Engineering an antibody Fv against cereblon

The target was protein cereblon from Drosophila ananassae, possibly a single domain of it: LSRVPGVDYLEHILFPGEVLPFMIDGSLFDDEMPGLDGLIFGVGFPLMQPPEDNPHKLYGVTCQVYEKGESGRQLVFYKSRALQRIVINCDDIQGPPQYIARNPTSKCFSKVKILPEYFLPEPLKCVDMGSMSRFRDIPSMRDKYRRYQLSSTPWPADACQEYAYEEIVERARKKLEIHKIDTMPRCPIQLSFWLVRNLHLTEKMMRLTFLTDSVNTRLQLIGSTLKEES

The starting Fv, numbered sequentially along its heavy (H:) and light (L:) chains, was: VH: QVQLVQSGAEVKKPGSSVKVSCKASGYTFTSYWMHWVRQAPGQGLEWIGAINPEGGSTAYNQKFKGRATITADKSTSTAYMELSSLRSEDTAVYYCARGDTYLDYSGYFDYWGQGTLVTVSS VL: QIQLTQSPSSLSASVGDRVTITCSASQSISYMYWYQQKPGKAPKAWIYAASSLQSGVPSRFSGSGSGTDYTLTISSLQPEDFATYYCQQYNSYPLTFGGGTKVEIK

Here is the predicted structure of the unmutated complex.
């Protein structure tokens, strides 16, 4: 695994909604980039299997800087928050090589593929209707409505049993400390990522959950972990 | 494979100085912060400072500013920490530890040297 | 700078005991990290981001807390868990550690 200049790497998985603090050498700032406030940047996960077994691609997340912490004269401390799961194509990195390797103030840019977040509600309350990027791989709005309609029809018994969203949420509540229950997200997409971290799932399960585009399937995987009484 | 190999134990008199080395191998030396942390006998960990080996930028815990000097030699992939005006309270194991890249995303020290005992006694 | 106060400074416990270690910060912080250190060895990262276990850390370990007050809990102490545990803040310069909590066999 060779590191590609201009790509930020994180050796553990970061899920959307999580905070990524970091420190940077402030001597690297200049008049064009005096700080990083509001910057959106990508981080890749080199320890995950490459998408499509293509060694030039990485799974990762977008992050946005939202806060500058207390810092020393040459050290600057920032906080960022993960937003979206992505695929980074390392062949698409653009910018001068001398800026590339070590910091998000580099003037390196890439187009990334934003991974979808499919949710099949029952009944329909799509709390993430504002993120149309999650449906962009669907050819038309008719195809989106058809996918939604199929989620509302009777399913085989096995599928209906595994789609027990409220049962999964209730099992999670039983295993969580009371103060964490109050911070439990209401959005099913956000909830699926929050549960992975707060239920302390195995690294294998975290990788599988990150790779899953269907929120319903992700919650089912989490639910199966919660059923680990004989 | 990442290794950090430190210089050997030293015995020093009060008022003198000590320079501990930390030779890095198995990775690109200039891509990562190098930190120095000490541990007095029976005591906890105390951060001394750090260096960005690429340009030599340093940061120091204010407790040690004026006495500690952290440097790096890119040609030998070796970091140094010099502590002057030694006192008996400076008796400790001194560790080098690799931080993350210039963007310290993880906030922890993933590889540590074996430690160098510095004993200050009259 | 941010001061971290660990308690207790040491404790004795038997295999199978529930052990709780606390770390209090002088101001609110974003993340608390925990390290395990065995005698003669360098510290190892143990708990990331207050409550997330590093890979390979047994599930009997848990972390919790927010703001200024954080805990590390071992639900059923095992022989390999006898060590000193340190907290570290990741929020501001300078980086600071707690004073450590030594867990010893009773």
């Amino acid at each position: 695994l060779s590191r590609v200049p201009g790509v930020d790497y994180l050796e553990h998985i970061l899920f959307p909604g999580e905070v990524l603090p970091f420190m940077i050498d402030g001597s690297l700032f200049d008049d064009e980039m005096p700080g990083l406030d509001g910057l959106i940047f990508g981080v890749g996960f080199p320890l995950m299997q490459p998408p499509e077994d293509n060694p030039h691609k990485l799974y990762g997340v977008t992050c946005q800087v939202y806060e500058k912490g207390e810092s020393g004269r040459q050290l600057v401390f920032y906080k960022s928050r993960a937003l979206q799961r992505i695929v980074i194509n390392c062949d698409d990195i653009q910018g001068p090589p001398q800026y590339i390797a070590r910091n998000p103030t580099s003037k390196c840019f890439s187009k990334v593929k934003i991974l979808p977040e499919y949710f099949l509600p029952e009944p329909l309350k799509c709390v993430d209707m504002g993120s149309m990027s999650r449906f962009r791989d669907i050819p038309s709005m008719r195809d989106k409505y058809r996918r939604y309609q199929l989620s509302s029809t009777p399913w085989p018994a096995d599928a209906c049993q595994e789609y027990a969203y409220e049962e999964i949420v209730e099992r999670a509540r039983k295993k969580l400390e009371i103060h964490k229950i109050d911070t439990m997200p209401r959005c099913p997409i956000q909830l699926s990522f929050w549960l992975v971290r707060n239920l302390h799932l195995t690294e294998k399960m975290m990788r599988l959950t990150f790779l899953t585009d269907s929120v319903n399937t992700r919650l089912q995987l989490i639910g199966s972990t919660l059923k680990e009484e004989s | 494979q990442v290794q950090l190999v430190q210089s050997g134990a030293e015995v020093k008199k009060p008022g003198s100085s000590v320079k501990v080395s930390c030779k890095a191998s198995g990775y690109t030396f200039t891509s990562y912060w190098m930190h120095w942390v000490r541990q007095a006998p029976g005591q906890g960990l105390e951060w001394i400072g750090a260096i960005n080996p690429e340009g030599g930028s340093t940061a120091y815990n204010q407790k040690f500013k004026g006495r500690a000097t952290i440097t790096a030699d890119k040609s030998t992939s070796t970091a140094y920490m010099e502590l002057s005006s030694l006192r008996s309270e400076d008796t400790a194991v001194y560790y080098c530890a690799r931080g993350d890249t210039y963007l310290d995303y993880s906030g922890y020290f993933d590889y540590w040297g074996q430690g160098t005992l510095v004993t200050v006694s009259s | 700078q941010i001061q971290l106060t660990q308690s207790p400074s040491s404790l004795s416990a038997s295999v199978g005991d529930r052990v709780t270690i606390t770390c209090s910060a002088s101001q609110s912080i974003s993340y608390m990290y925990w390290y395990q250190q065995k005698p003669g060895k360098a510290p190892k990262a143990w708990i990331y981001a207050a409550s997330s276990l590093q890979s390979g850390v047994p599930s009997r370990f848990s972390g919790s807390g927010s703001g200024t007050d954080y805990t590390l809990t071992i639900s059923s102490l095992q022989p390999e868990d006898f060590a000193t545990y340190y907290c570290q803040q990741y929020n501001s310069y300078p980086l600071t550690f707690g004073g450590g909590t030594k867990v010893e066999i009773k």

All structures and binding effects described here were predicted, and none was measured.

1. The first step was H:A50D, at a CDR-H2 alanine with no steady target contact. Engineered into the starting design, the swap was predicted to loosen binding. No reliable pose emerged, so the cause was uncertain, although a charged group may have fitted poorly in a methyl group's space.

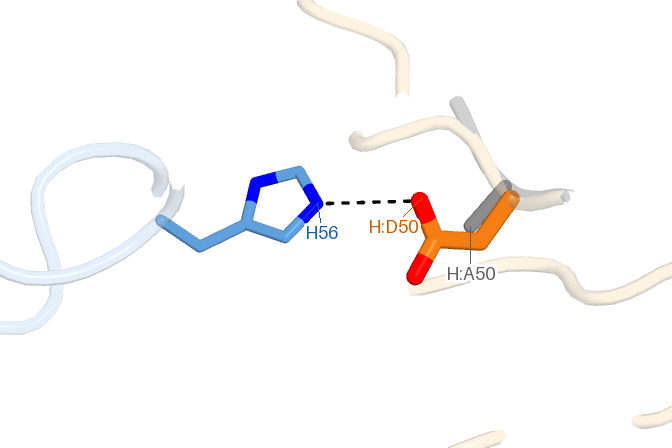
H:A50D near target His56, with the old binder overlaid on the new pose, the old side chain gray, the new one orange and the target blue. Throughout, dashed lines are the polar contacts of just the one model drawn; the text goes by what most predictions agree on, which may be fewer bonds.

2. H:E54S was paired with H:Y102F. H:Glu54 had no steady partner, and H:Tyr102 grazed target Met23 (target residues carry no prefix). In the modelled complex, the variant was about affinity-neutral and was not kept. The pose shifted, and H:Phe102 packed against Phe22, Phe41 and Pro104, but H:Tyr105 lost Leu20, perhaps cancelling the gain.

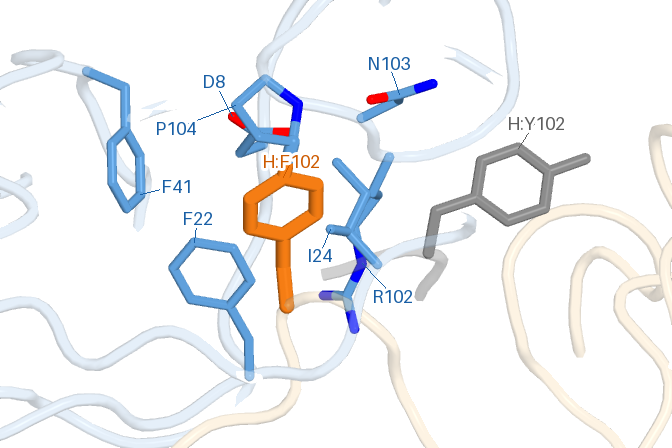
H:Y102F, overlaid near target Phe22, Phe41 and Pro104.

3. This step combined H:W33Y, H:L103P, H:S106W and L:N91D. H:Trp33 had rested on Asp25 and Leu75, and H:Leu103 on Phe22, Ile24 and Pro104. H:Ser106 had no steady contact, while L:Asn91 hydrogen-bonded to Lys79. With these swaps in place, the starting design was predicted to be far outperformed, and the variant became the incumbent. H:Tyr33 met Met23, H:Pro103 met Ala101, and H:Ser57 gained Leu75, while H:Trp106 and L:Asp91 only brushed Pro21 and Lys79, respectively. These modest contacts did not explain so large a gain.

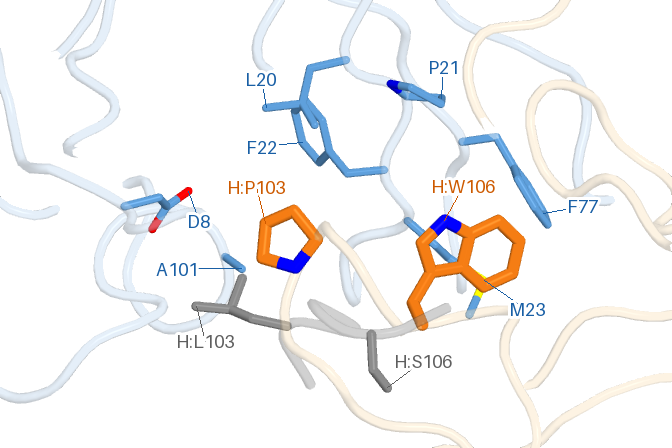
H:L103P and H:S106W, overlaid near target Pro21, Phe22 and Ala101.

4. H:Y102F was joined by L:L95W. H:Tyr102 now lacked a steady partner, and L:Leu95 in CDR-L3 grazed Phe77. With these swaps, predicted binding held steady, and the incumbent stayed. In a shifted pose, L:Trp95 reached Met23 and H:Pro103 exchanged Ala101 for Phe22 and Asn103, suggesting that packing was mostly redistributed.

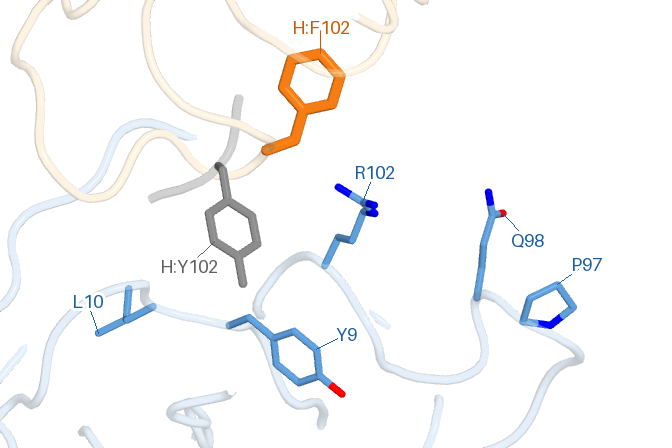
H:Y102F near target Tyr9, Gln98 and Arg102.

5. H:A59Q replaced a CDR-H2 alanine that lay against Leu75. Introduced into the incumbent, it greatly loosened predicted binding and was dropped. The complex could not be placed with confidence. A longer, polar side chain plausibly crowded a close hydrophobic contact.

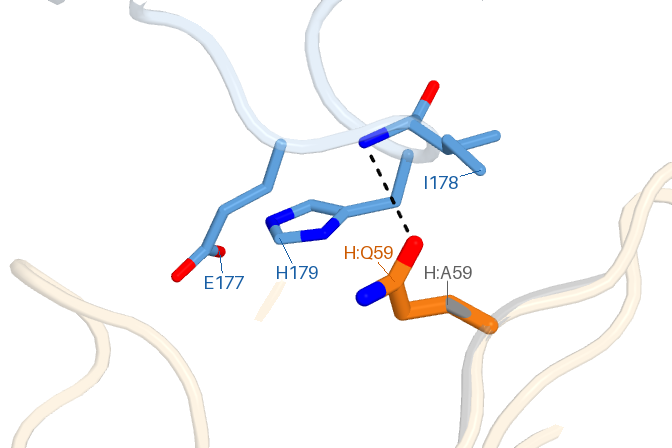
H:A59Q, overlaid near target Glu177, Ile178 and His179.

6. H:Y102F was tested alone, removing the hydroxyl from a CDR-H3 tyrosine without steady contacts. For the computed complex, this was an affinity-reducing change, and it was discarded. H:Phe102 found Arg3 and Tyr9 as the pose moved, but H:Pro103 lost Ala101 and L:Ser30 lost Val19. The new packing apparently did not repay the rearrangement.

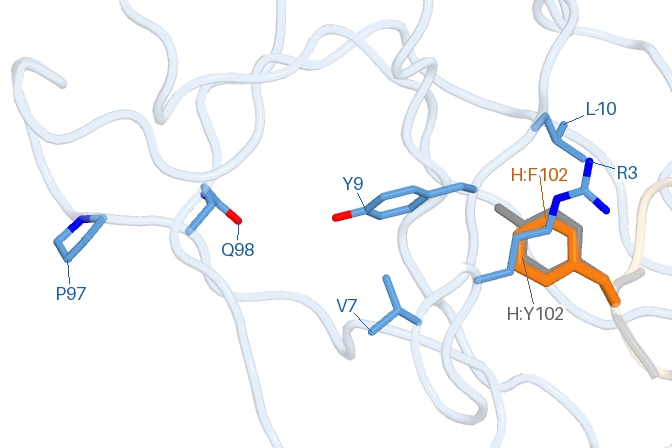
H:Y102F near target Arg3 and Tyr9.

7. H:Y102F came with L:D91N and L:L95Y. Of the old residues, only L:Asp91 and L:Leu95 touched the target, lightly, at Lys79 and Phe77. Had the swaps gone ahead, the incumbent would have been roughly matched in predicted binding, so it remained. H:Phe102 lay against Arg102 in a shifted pose, while both light-chain contacts stayed faint. H:Asn52 gained packing with Asp25 and H:Ala59 lost Leu75, possibly part of an even trade.

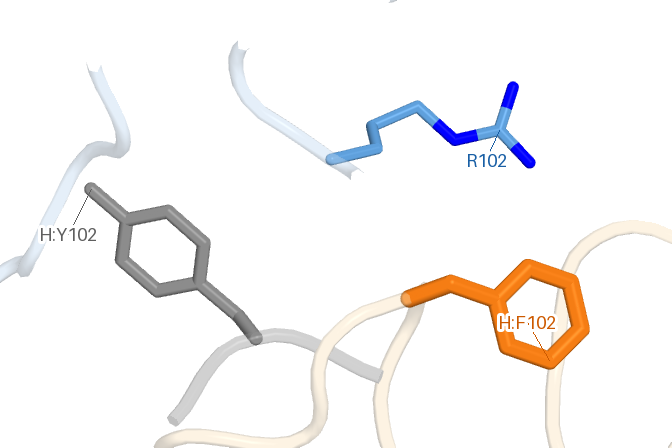
H:Y102F, overlaid near target Arg102.

8. H:Y102F was combined with H:P103L, replacing the unengaged tyrosine and the proline that sat on Ala101. With this pair, modelled binding held about steady, leaving the incumbent in place. The pose shifted, and H:Leu103 reached Ile24, Pro104 and Thr105, while H:Phe102 had no steady partner. Comparison with step 6 suggested that leucine's larger nonpolar surface offset the cost of H:Y102F.

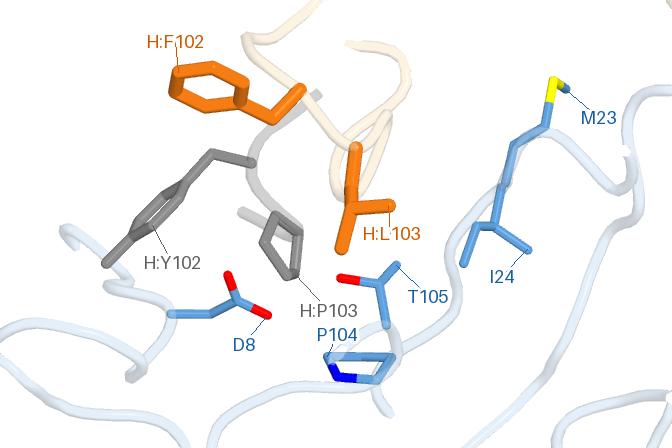
H:P103L and H:Y102F, overlaid near target Ile24, Pro104 and Thr105.

9. H:E54S, H:Y102F, H:P103L and L:D91N were made together. The first two sites had no steady contacts, H:Pro103 touched Ala101, and L:Asp91 grazed Lys79. Engineered into the incumbent, the set tightened predicted binding and was carried forward. In the new pose, H:Phe102 lay against Arg102, H:Leu103 against Asp8, Leu20 and Phe22, and L:Asp69 against His179. Only H:E54S and L:D91N distinguished this design from step 8. Neither made a firm contact, so removing negative charge may have helped indirectly.

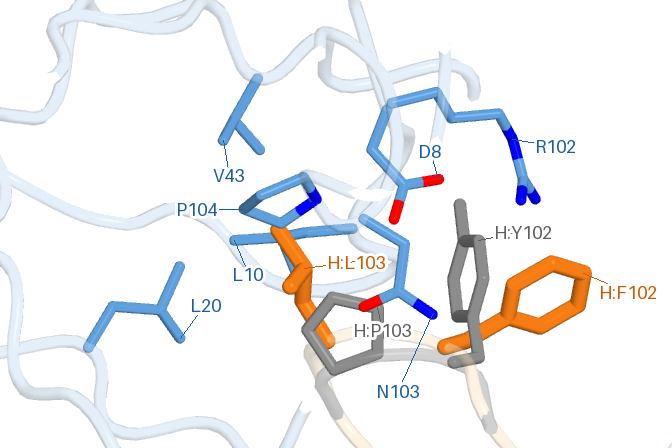
H:P103L and H:Y102F near target Asp8, Leu20 and Arg102.

10. Next came H:Y33W, L:L53R and L:N91D. H:Tyr33 in CDR-H1 had covered Met23, L:Leu53 had no steady contact, and L:Asn91 skimmed Val19, Pro21 and Lys79. The variant was predicted to be strongly affinity-reducing and was rejected. No dependable pose showed why. H:Trp33 and L:Asp91 had each appeared in earlier incumbents, which made the arginine a suspect, though its effect was not isolated.

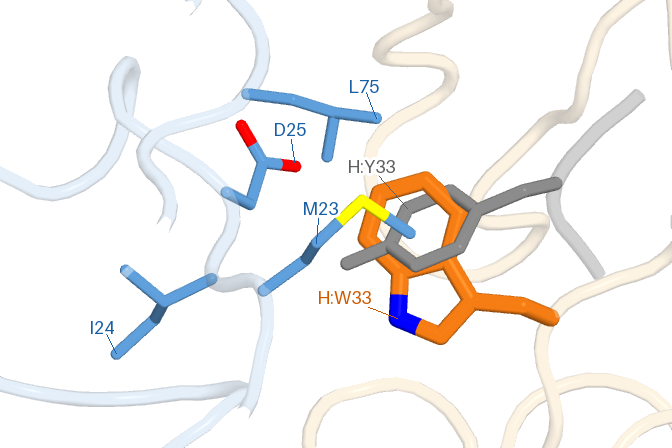
H:Y33W near target Met23, Asp25 and Leu75.

11. H:W106Q was paired with L:S51D. H:Trp106 had hydrogen-bonded to the Pro21 backbone and contacted Phe22, Met23 and Phe77, whereas L:Ser51 in CDR-L2 had no steady partner. With both swaps made, the incumbent was slightly outperformed in the prediction, and the variant succeeded it. H:Gln106 kept the Phe22 and Met23 packing and hydrogen-bonded to the Met23 backbone, a role suited to an amide. L:Asp51 stayed unengaged. Arg102 gained a salt bridge from H:Asp100 and a hydrogen bond from H:Thr101, which may have supplied the small advantage.

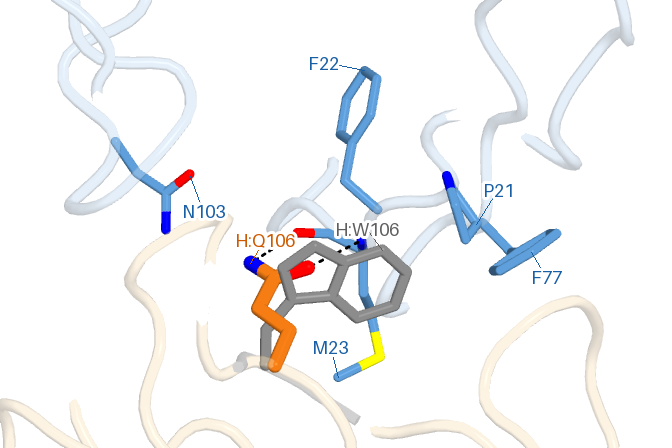
H:W106Q near target Pro21, Phe22, Met23 and Phe77.

12. H:D100M and H:D104M replaced two CDR-H3 aspartates. H:Asp100 had paired with Arg102, while H:Asp104 touched Leu10 and hydrogen-bonded to the backbone of Glu11, close to that residue's like charge. With the methionines, predicted binding weakened, and the incumbent stood. H:Met104 packed along Leu10, Glu11 and His12, but Arg102 lost its contacts with heavy-chain positions 100 to 102. That loss probably outweighed any relief of repulsion.

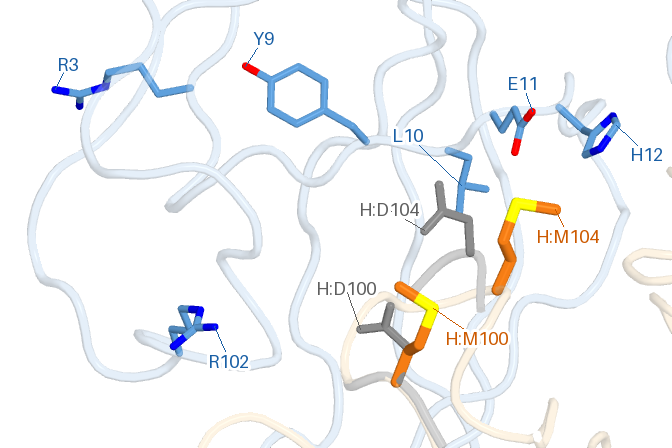
H:D104M and H:D100M near target Leu10, Glu11, His12 and Arg102.

13. H:S54E, H:Q106S and L:D51S restored three starting residues. Of those replaced, only H:Gln106 had steady contacts, with Phe22 and Met23. Built into the incumbent, the swaps loosened computed binding and were not retained. H:Ser106 made no steady contact, presumably being too short, and the CDR-H3 hold on Arg102 disappeared again.

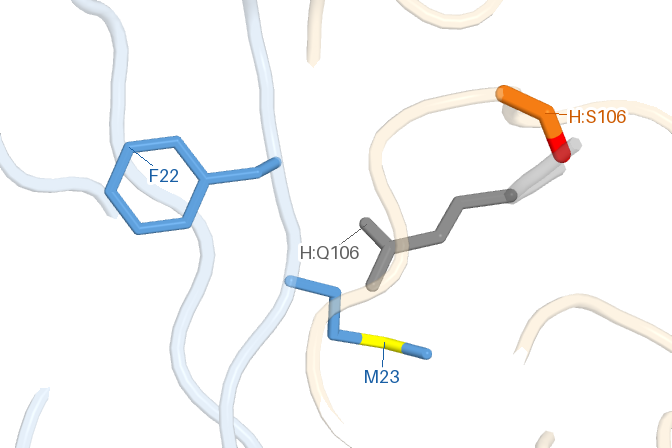
H:Q106S near target Phe22 and Met23.

14. H:S54Y accompanied H:Q106S and L:D51S, changing the same two unengaged sites and the glutamine on Phe22 and Met23. For the modelled complex, this was a sharply affinity-reducing change, and the incumbent was kept. The pose shifted: H:Tyr54 brushed Arg102, L:Ser51 hydrogen-bonded to Arg197, and H:Asp100 lost its salt bridge. Only heavy-chain position 54 differed from step 13, suggesting that a bulky ring there added to the penalty.

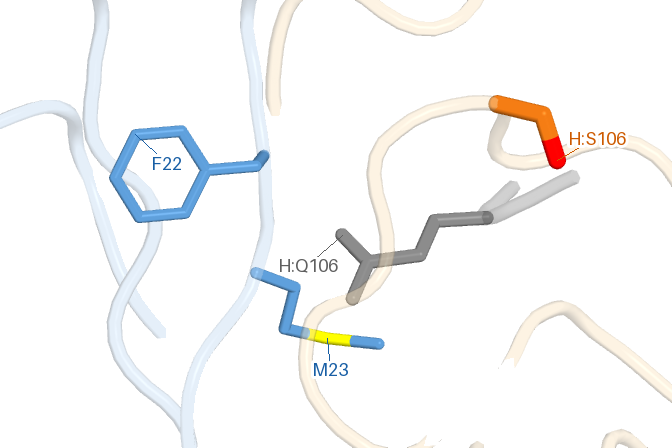
H:Q106S beside target Phe22 and Met23.

15. L:N91F replaced a CDR-L3 asparagine that lightly touched Val19, Pro21, Phe77 and Lys79. Had it gone ahead, the incumbent would have been about matched in predicted affinity, so it was not adopted. The ring packed against Val19, Pro21 and Lys79, but CDR-H3 released Arg102, plausibly cancelling the benefit.

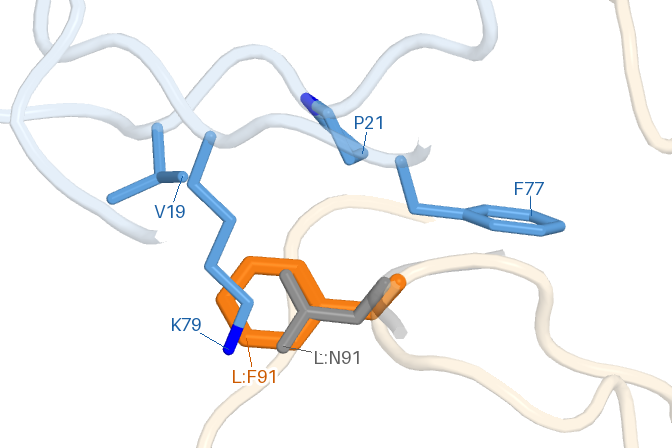
L:N91F near target Val19, Pro21, Phe77 and Lys79.

The best design overall came from step 11 and differed from the start by H:W33Y, H:E54S, H:Y102F, H:S106Q and L:S51D. It was predicted to bind far better than the starting Fv, with moderate confidence in its interface. Its sequence was: VH: QVQLVQSGAEVKKPGSSVKVSCKASGYTFTSYYMHWVRQAPGQGLEWIGAINPSGGSTAYNQKFKGRATITADKSTSTAYMELSSLRSEDTAVYYCARGDTFLDYQGYFDYWGQGTLVTVSS VL: QIQLTQSPSSLSASVGDRVTITCSASQSISYMYWYQQKPGKAPKAWIYAADSLQSGVPSRFSGSGSGTDYTLTISSLQPEDFATYYCQQYNSYPLTFGGGTKVEIK

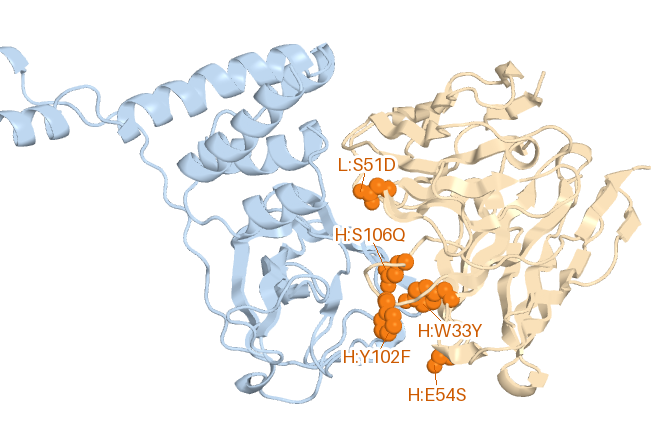
The final complex, with the target pale blue, the binder pale orange and side chains that differ from the start as orange spheres.

The predictions favored aromatic and nonpolar cover for the target strand from Val19 to Met23 and for nearby Leu75 and Phe77, supplied by H:Tyr33, H:Leu103, L:Tyr31, L:Tyr90 and L:Tyr93. Around this patch they favored polar partners: H:Gln106 reaching the Met23 backbone, H:Asn52 and H:Ser57 bonding to Asp25, and H:Asp104 and H:Tyr105 engaging Glu11. Target Arg102 appeared well served by the acid, hydroxyl and ring of H:Asp100, H:Thr101 and H:Phe102, although that phenylalanine was unfavorable when introduced alone. The predictions disfavored replacing the small H:Ala50 with aspartate or H:Ala59 with glutamine. They also went against combinations that removed both H:Asp100 and H:Asp104, shortened H:Gln106 to serine, or included H:Tyr54 or L:Arg53.